The target is a bacterial DUF2513 domain-containing protein.

Target sequence: MERDFDLIRAIFKEIEAKPAGVAYTNIRAFEDYDPAAVYAHFDLLIDAGFLKGRVVRVMKGISGIHIDELTWAGYEFLHAAADDSLWRKAKETILKPGVSVTFDLLLEWLKAQLRLPLGLP

Starting minibinder: QASEDEEERERARRALRRAYFRFIFAYIARGNLKKALKIYRKYKEEFDTKDEPRMTEMMQRVEEKLAAQ

A model of the two together, with the target as the first chain:
């Protein structure tokens, strides 16, 4: 499954916007995407340690989500990816088709571009 | 019923944890590392930090940067 980084950014924004303490359990906000792809991206983000939650697995695949909150790493990514100009630059350079990059590498690249006060690697 | 009260306490606790994360990160983003660390120390008094190793790493770097100033 090809990773859709615009979908990933939209997921982070949606989870940040949810009411505090209330689990996020449906994917209606992503109706323009294939439901199977949306579920797979939530699963990917949980496995990568950006979301605290779980997916509902059935024989045919993933049929549901239960997302509590962003992890700290999720907040790092969200803040690093919030700048539209920087996000466009990332898509044109490091996220181009054929360029392989991990979430951790992408996060560190974005943080370096933003020049956070700590300069944290 | 008792189960409804427990669910409400769990929601409030999740909301409090989210508030800590948001305040700590906002102070870091603004460069106010002293306030970020102060709030982080309060967060550690109320929550287990074992499931957030990247937060621990970042706040160690905050401490190191403050000590270097």
């Amino acid at each position: 499954m090809e990773r859709d980084f615009d979908l990933i950014r939209a997921i982070f924004k949606e989870i940040e916007a949810k009411p505090a303490g209330v689990a996020y359990t449906n994917i209606r906000a992503f109706e323009d995407y294939d439901p199977a792809a949306v579920y797979a991206h939530f699963d990917l983000l949980i496995d990568a340690g950006f979301l605290k939650g779980r997916v509902v697995r059935v024989m045919k695949g993933i049929s549901g989500i239960h997302i509590d909150e962003l992890t700290w790493a999720g907040y790092e990514f969200l803040h690093a990816a919030a700048d539209d100009s920087l996000w466009r630059k990332a898509k044109e350079t490091i996220l181009k088709p054929g360029v392989s990059v991990t979430f951790d590498l992408l996060l560190e690249w974005l943080k370096a571009q933003l020049r956070l006060p700590l300069g944290l690697p | 019923q008792a189960s409804e009260d427990e669910e409400e306490r769990e929601r409030a606790r999740r909301a409090l944890r989210r508030a800590y994360f948001r305040f700590i990160f906002a102070y870091i983003a603004r460069g106010n590392l002293k306030k970020a660390l102060k709030i982080y120390r309060k967060y550690k008094e109320e929550f287990d930090t074992k499931d957030e190793p990247r937060m621990t790493e970042m706040m160690q770097r905050v401490e190191e940067k403050l000590a270097a100033q």

All structures and effects described here are predictions, with no binding measurements behind them.

## Variant 1: R54V

R54V lowers predicted affinity. In the parent, the binder's R54, on helix 3, lies against target A73 and forms salt bridges with E76 and E108. Valine cannot pair with these acids, which may explain why the binder shifts to another pose, with V54 against target I94, V101 and L105.

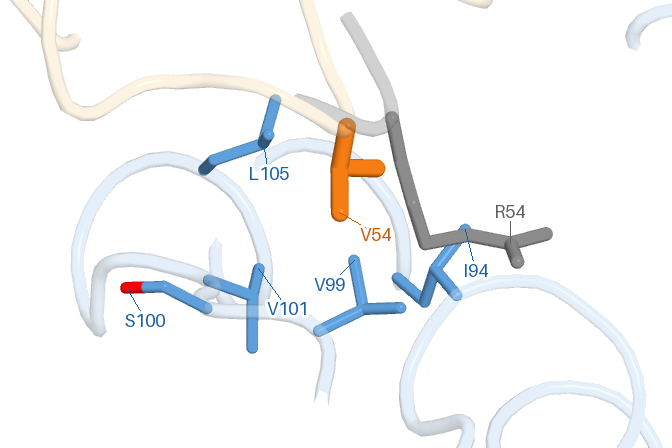
R54V near target I94, V101 and L105, with the parent overlaid on the new pose (old side chain gray, new orange, target blue). Each close-up shows one of several predicted models, with close polar atoms joined by dashes; the description keeps to bonds found in a majority of the models.

## Variant 2: A15M, F21N, F25L, K65L

With A15M, F21N, F25L and K65L, predicted affinity is much lower, and no reliable pose emerges. The parent's F21 and F25, on helix 1, cover target W72 and Y75, while its A15 touches target A20 and its K65 hydrogen-bonds to the target's P117 backbone. Losing both rings is a plausible cause, though no mutation is isolated.

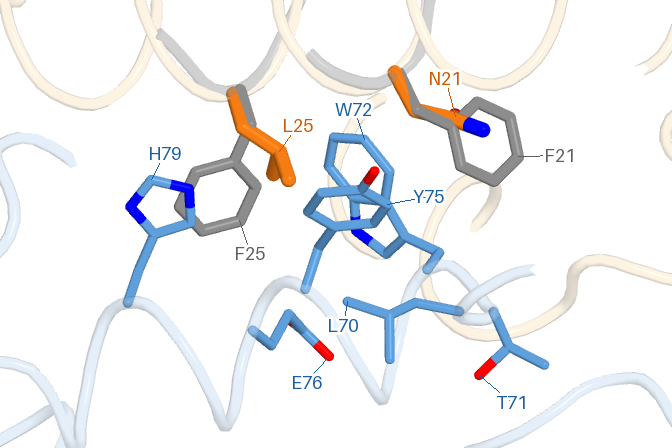
F25L and F21N on the parent's pose, by target W72, Y75 and H79.

## Variant 3: F25L, M55L, M58Y, K65A

The combination of F25L, M55L, M58Y and K65A is computed to be strongly unfavorable. The parent's F25, M55 and M58 all contact target W72, so much of that ring's surroundings changes at once. The binder's placement becomes uncertain, and blame cannot be assigned to one mutation.

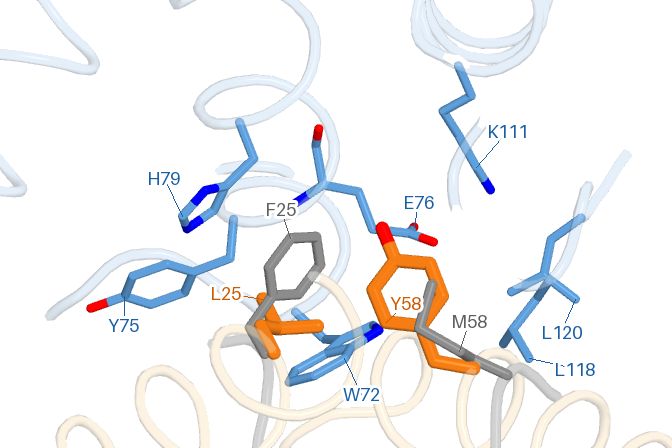
F25L and M58Y on the parent's pose, near target W72 and E76.

## Variant 4: I24G

I24G alone gives a much lower predicted affinity, with no dependable pose. The binder's I24 rests against target W72. Glycine removes that hydrophobic surface and may also loosen helix 1.

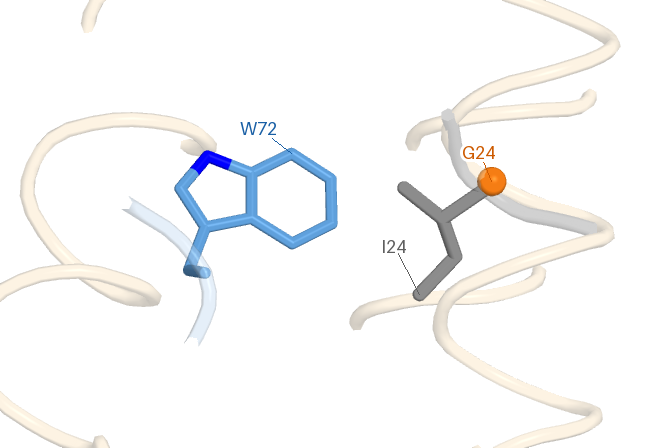
I24G on the parent's pose, beside target W72.

## Variant 5: E52V

Predicted affinity is far lower with E52V. From the loop before helix 3, the binder's E52 lies against target T71 and W72 and hydrogen-bonds to the W72 backbone. Valine only grazes W72, and binder R14 loses its packing against target G21. The carboxylate probably anchors the loop by accepting a backbone hydrogen bond, which a valine side chain cannot do.

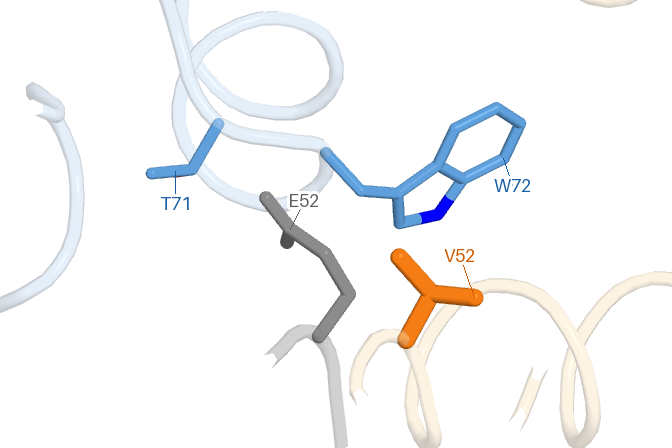
E52V beside target T71 and W72.

## Variant 6: E52V, R54Y, M55F, R61L

Together, E52V, R54Y, M55F and R61L are computed to be very unfavorable, and the pose is unresolved. The binder gives up the E52 hydrogen bond and the R54 salt bridges, and alters residues touching target W72 and L120. E52V was costly alone, so this says little about the others.

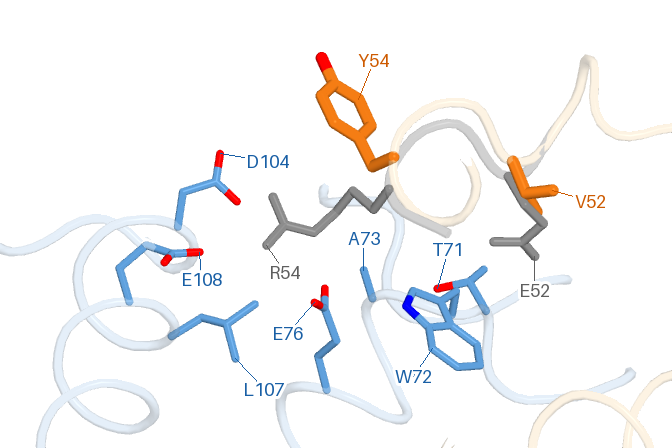
R54Y and E52V on the parent's pose, near target T71, W72, E76 and E108.

## Variant 7: E52R

E52R makes predicted affinity much lower and leaves no trustworthy pose. Arginine is long and polar, but its side chain donates hydrogen bonds. Its failure to replace glutamate supports the idea that the target's W72 backbone needs an acceptor.

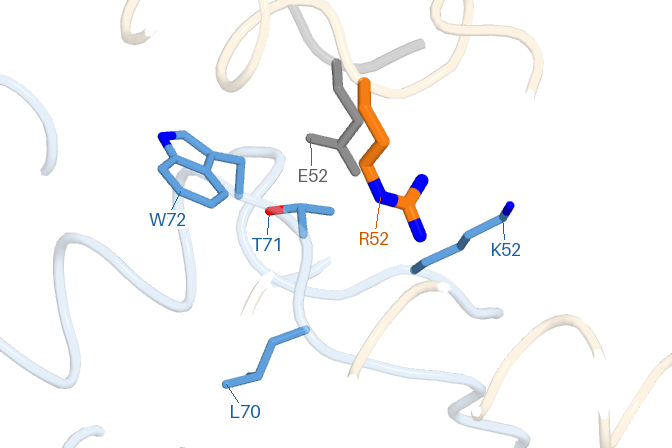
E52R on the parent's pose, by target T71 and W72.

## Variant 8: F25L, E52R, M58A, R61L

For F25L, E52R, M58A and R61L, predicted affinity is again far lower. The binder leaves the parent's pose around target W72: its L25 now meets target L86, W87 and L110, its A58 and L61 meet target K111, and its R52 has no stable partner. New hydrophobic contacts elsewhere apparently do not compensate.

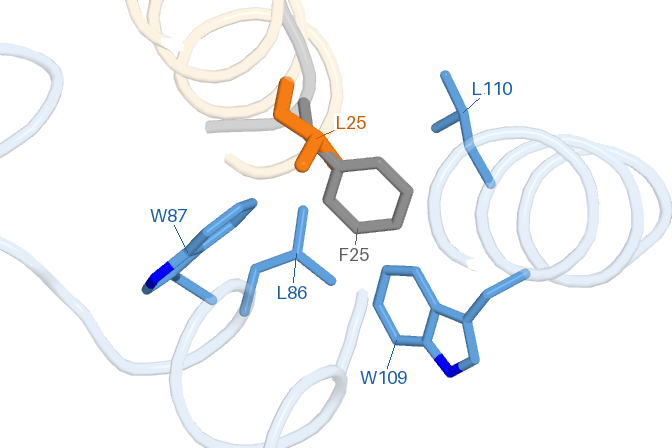
F25L near target L86, W87 and L110, with the parent overlaid on the new pose.

## Variant 9: F21I, M55I

Pairing F21I with M55I is computed to be highly unfavorable. The parent's F21 spans target T71, W72 and Y75, and its M55 also touches W72. Isoleucine is still hydrophobic, yet no convincing pose remains, suggesting that shape matters at one or both positions.

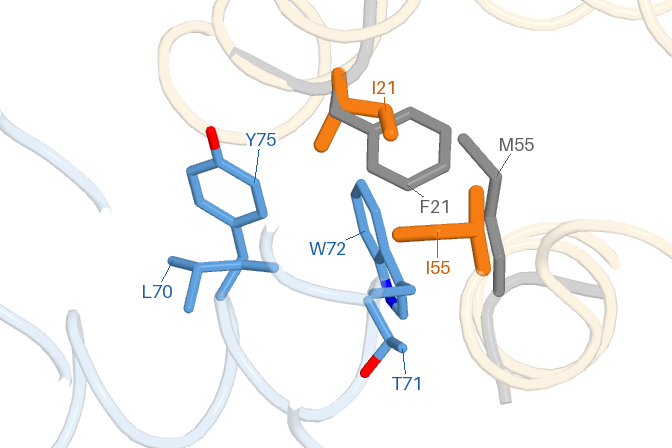
F21I and M55I on the parent's pose, around target T71, W72 and Y75.

## Variant 10: R14A, R18K

With R14A and R18K, predicted affinity is higher, and this variant becomes the parent. The binder's new lysine keeps the arginine's salt bridge to target E69 and its hydrogen bonds to the target's E16 and K18 backbone, while the like-charge approach to target K18 disappears. Binder A14 gives up a hydrogen bond to target G21, but binder R17 gains one to the target's L70 backbone. Reduced repulsion may help, although the mutations are not tested separately.

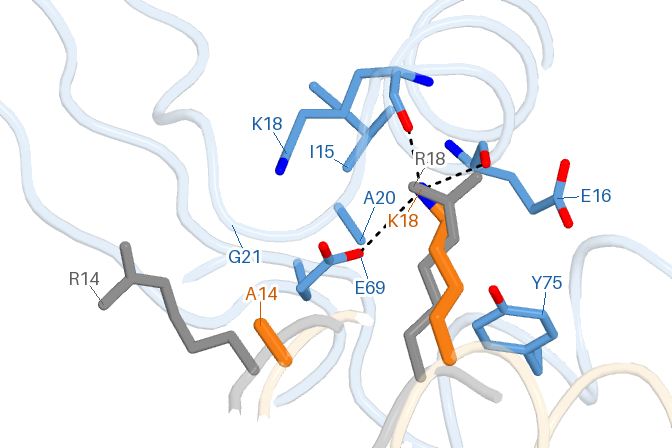
R18K and R14A near target E16, K18, G21 and E69.

## Variant 11: A29G

A29G is computed to be favorable and is carried forward. The binder's A29, on helix 1, has no persistent target contact, and glycine only brushes target L116. Binder L33 gains contact with target P117, while binder R61 loses target P121. These small shifts do not clearly explain the gain.

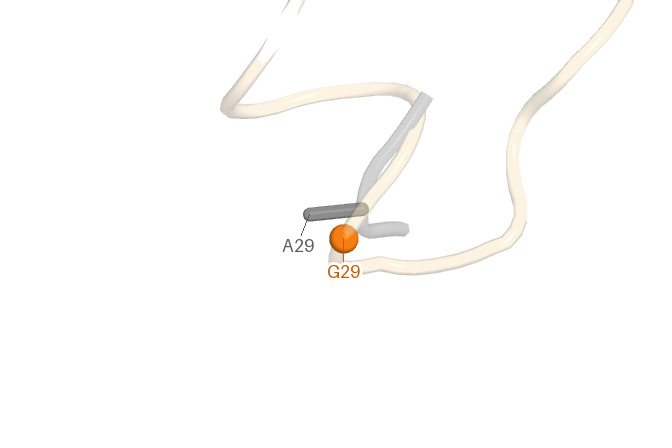
A29G, with no target residue close enough to draw.

## Variant 12: F25L

On its own, F25L yields much lower predicted affinity and no well-defined pose. The parent's F25 reaches target W72, Y75, E76, H79 and L118. Leucine probably lacks the broad, flat face needed to span them, which could also have contributed in variants 2, 3 and 8.

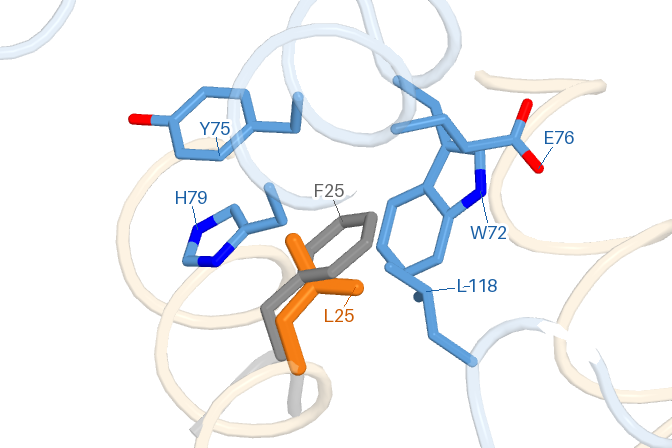
F25L on the parent's pose, among target W72, Y75, E76, H79 and L118.

## Variant 13: T49A, M55S, M58Y, A67R

Predicted affinity is higher with T49A, M55S, M58Y and A67R, and all four enter the parent. Binder S55 still touches target W72, and Y58 keeps W72 and E76 but loses L118. Binder Y40 and M59 now reach W72 too, perhaps because the smaller serine makes room. Binder positions 49 and 67 make no lasting target contact before or after, and no mutation can be credited alone. M58Y also appeared in variant 3, so a poor combination need not condemn each member.

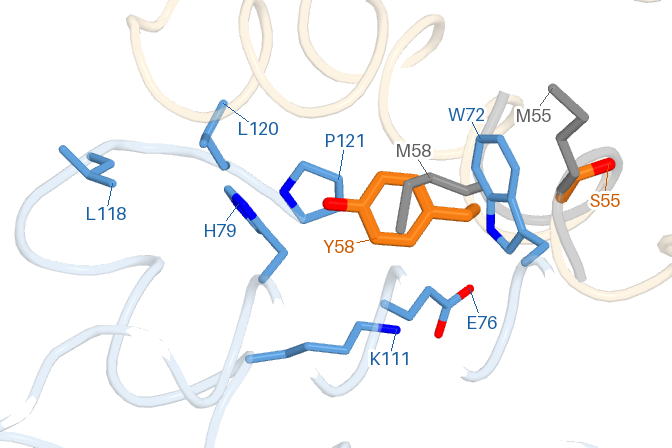
M58Y and M55S near target W72 and E76.

## Variant 14: R22Q

R22Q is computed to be strongly unfavorable, leaving the pose undetermined. The binder's R22 forms a salt bridge with target E16 and hydrogen-bonds to its backbone. Glutamine can still donate hydrogen bonds, so the missing charge or reach is the likely problem.

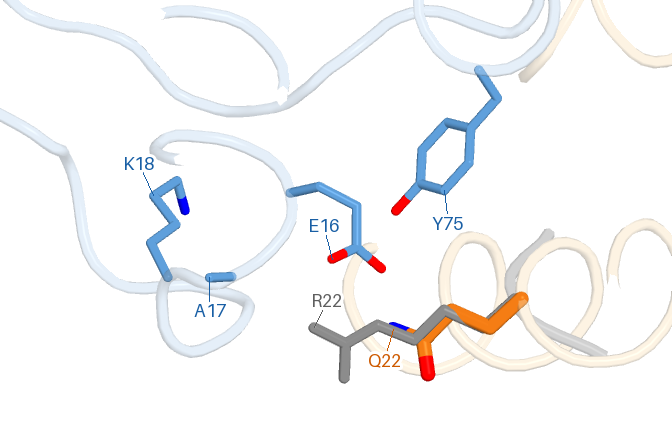
R22Q on the parent's pose, near target E16 and Y75.

## Variant 15: K65R

K65R leaves predicted affinity essentially unchanged, and the parent stays. The binder's K65, late in helix 3, only skims target G119. Arginine settles against target L120, but this peripheral contact seems to add little.

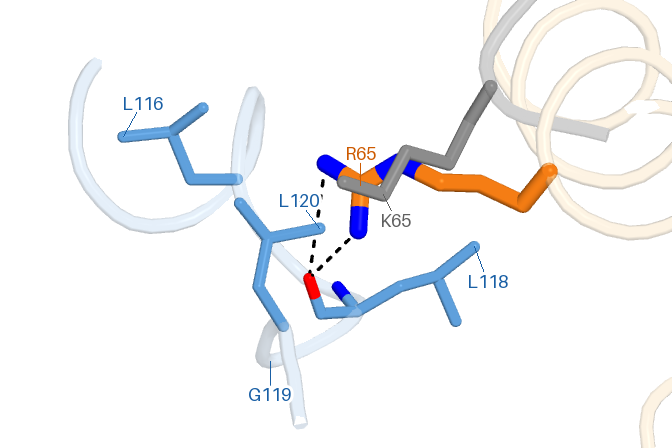
K65R beside target L118, G119 and L120.

## Variant 16: K65Q

K65Q is computed to be about neutral and is not kept. Unlike the lysine, the binder's glutamine contacts target L118 and hydrogen-bonds to the backbone of L118 and G119. Bonds at the rim may do little more than replace those made with water.

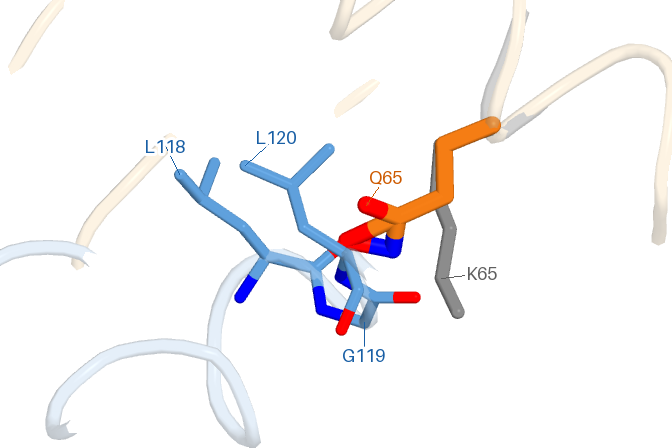
K65Q beside target L118 and G119.

## Variant 17: E52R, K65F

With E52R and K65F, predicted affinity is far lower. Binder R52 loses the glutamate's hold on target T71 and W72, and F65 only grazes target L118, G119 and L120. The salt bridge to target E69 passes from binder K18 to R17. Given variant 7, E52R is the likelier cause.

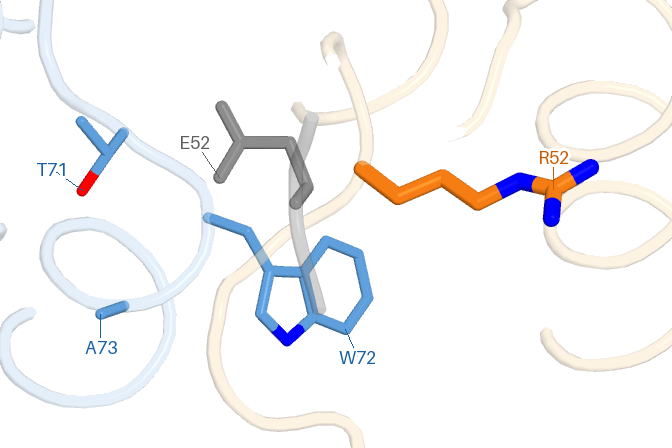
E52R near target T71, W72 and A73.

## Variant 18: I24V, G29N, R54I, S55F

The set I24V, G29N, R54I and S55F is computed to be very unfavorable, with no reliable pose. Beside target W72, binder position 24 shrinks and 55 grows, while position 29 gains a side chain near target H79. R54I removes salt bridges to target E76 and D104. Any of these could contribute.

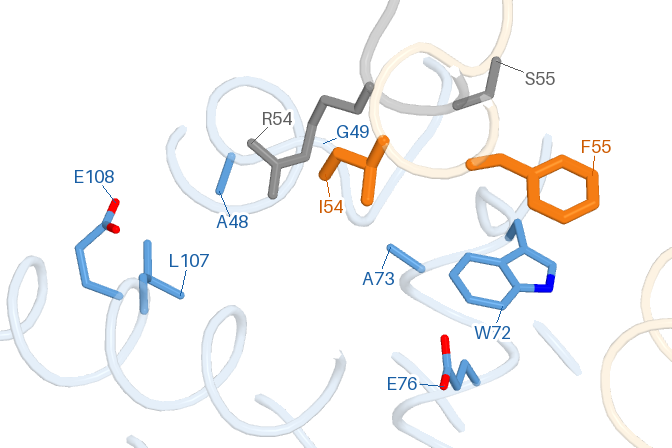
R54I and S55F on the parent's pose, near target W72, A73 and E76.

## The final design

The best design is variant 13, carrying R14A, R18K, A29G, T49A, M55S, M58Y and A67R. Its predicted affinity is much higher than the starting design's, and its interface is modelled with confidence.

Final sequence: QASEDEEERERARAALRKAYFRFIFAYIGRGNLKKALKIYRKYKEEFDAKDEPRSTEYMQRVEEKLRAQ

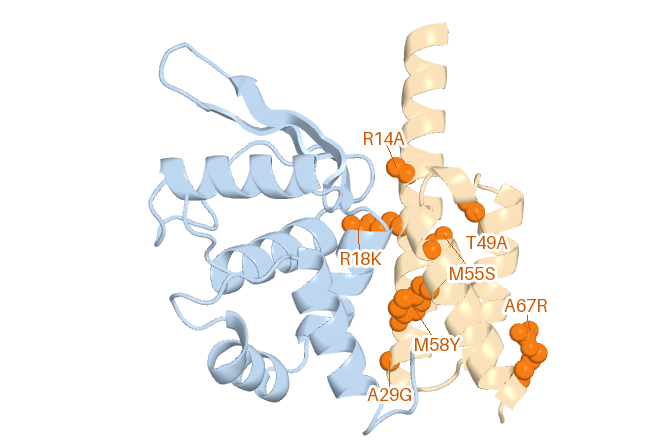
The final complex, with the target pale blue, the binder pale orange and the mutated side chains as orange spheres.

The predictions favor a binder that encloses target W72, using F21, I24, F25, Y40, S55, Y58 and M59. The clearest needs are an aromatic ring at binder position 25 and a hydrophobic side chain at 24. The evidence for phenylalanine at 21, and for serine at 55 with tyrosine at 58, comes only from combined mutations.

Around this core, the predictions favor glutamate at binder position 52 for the target's W72 backbone, and positive side chains facing the target's acids: binder R22 for E16, binder R54 for E76 and D104, and binder K18 for E69. Glycine is favored over alanine at binder position 29, for unclear reasons, while lysine, arginine and glutamine do about equally well at 65. The changes to avoid are trimming binder I24 or F25, replacing the E52 carboxylate, and removing the charge of R22 or R54.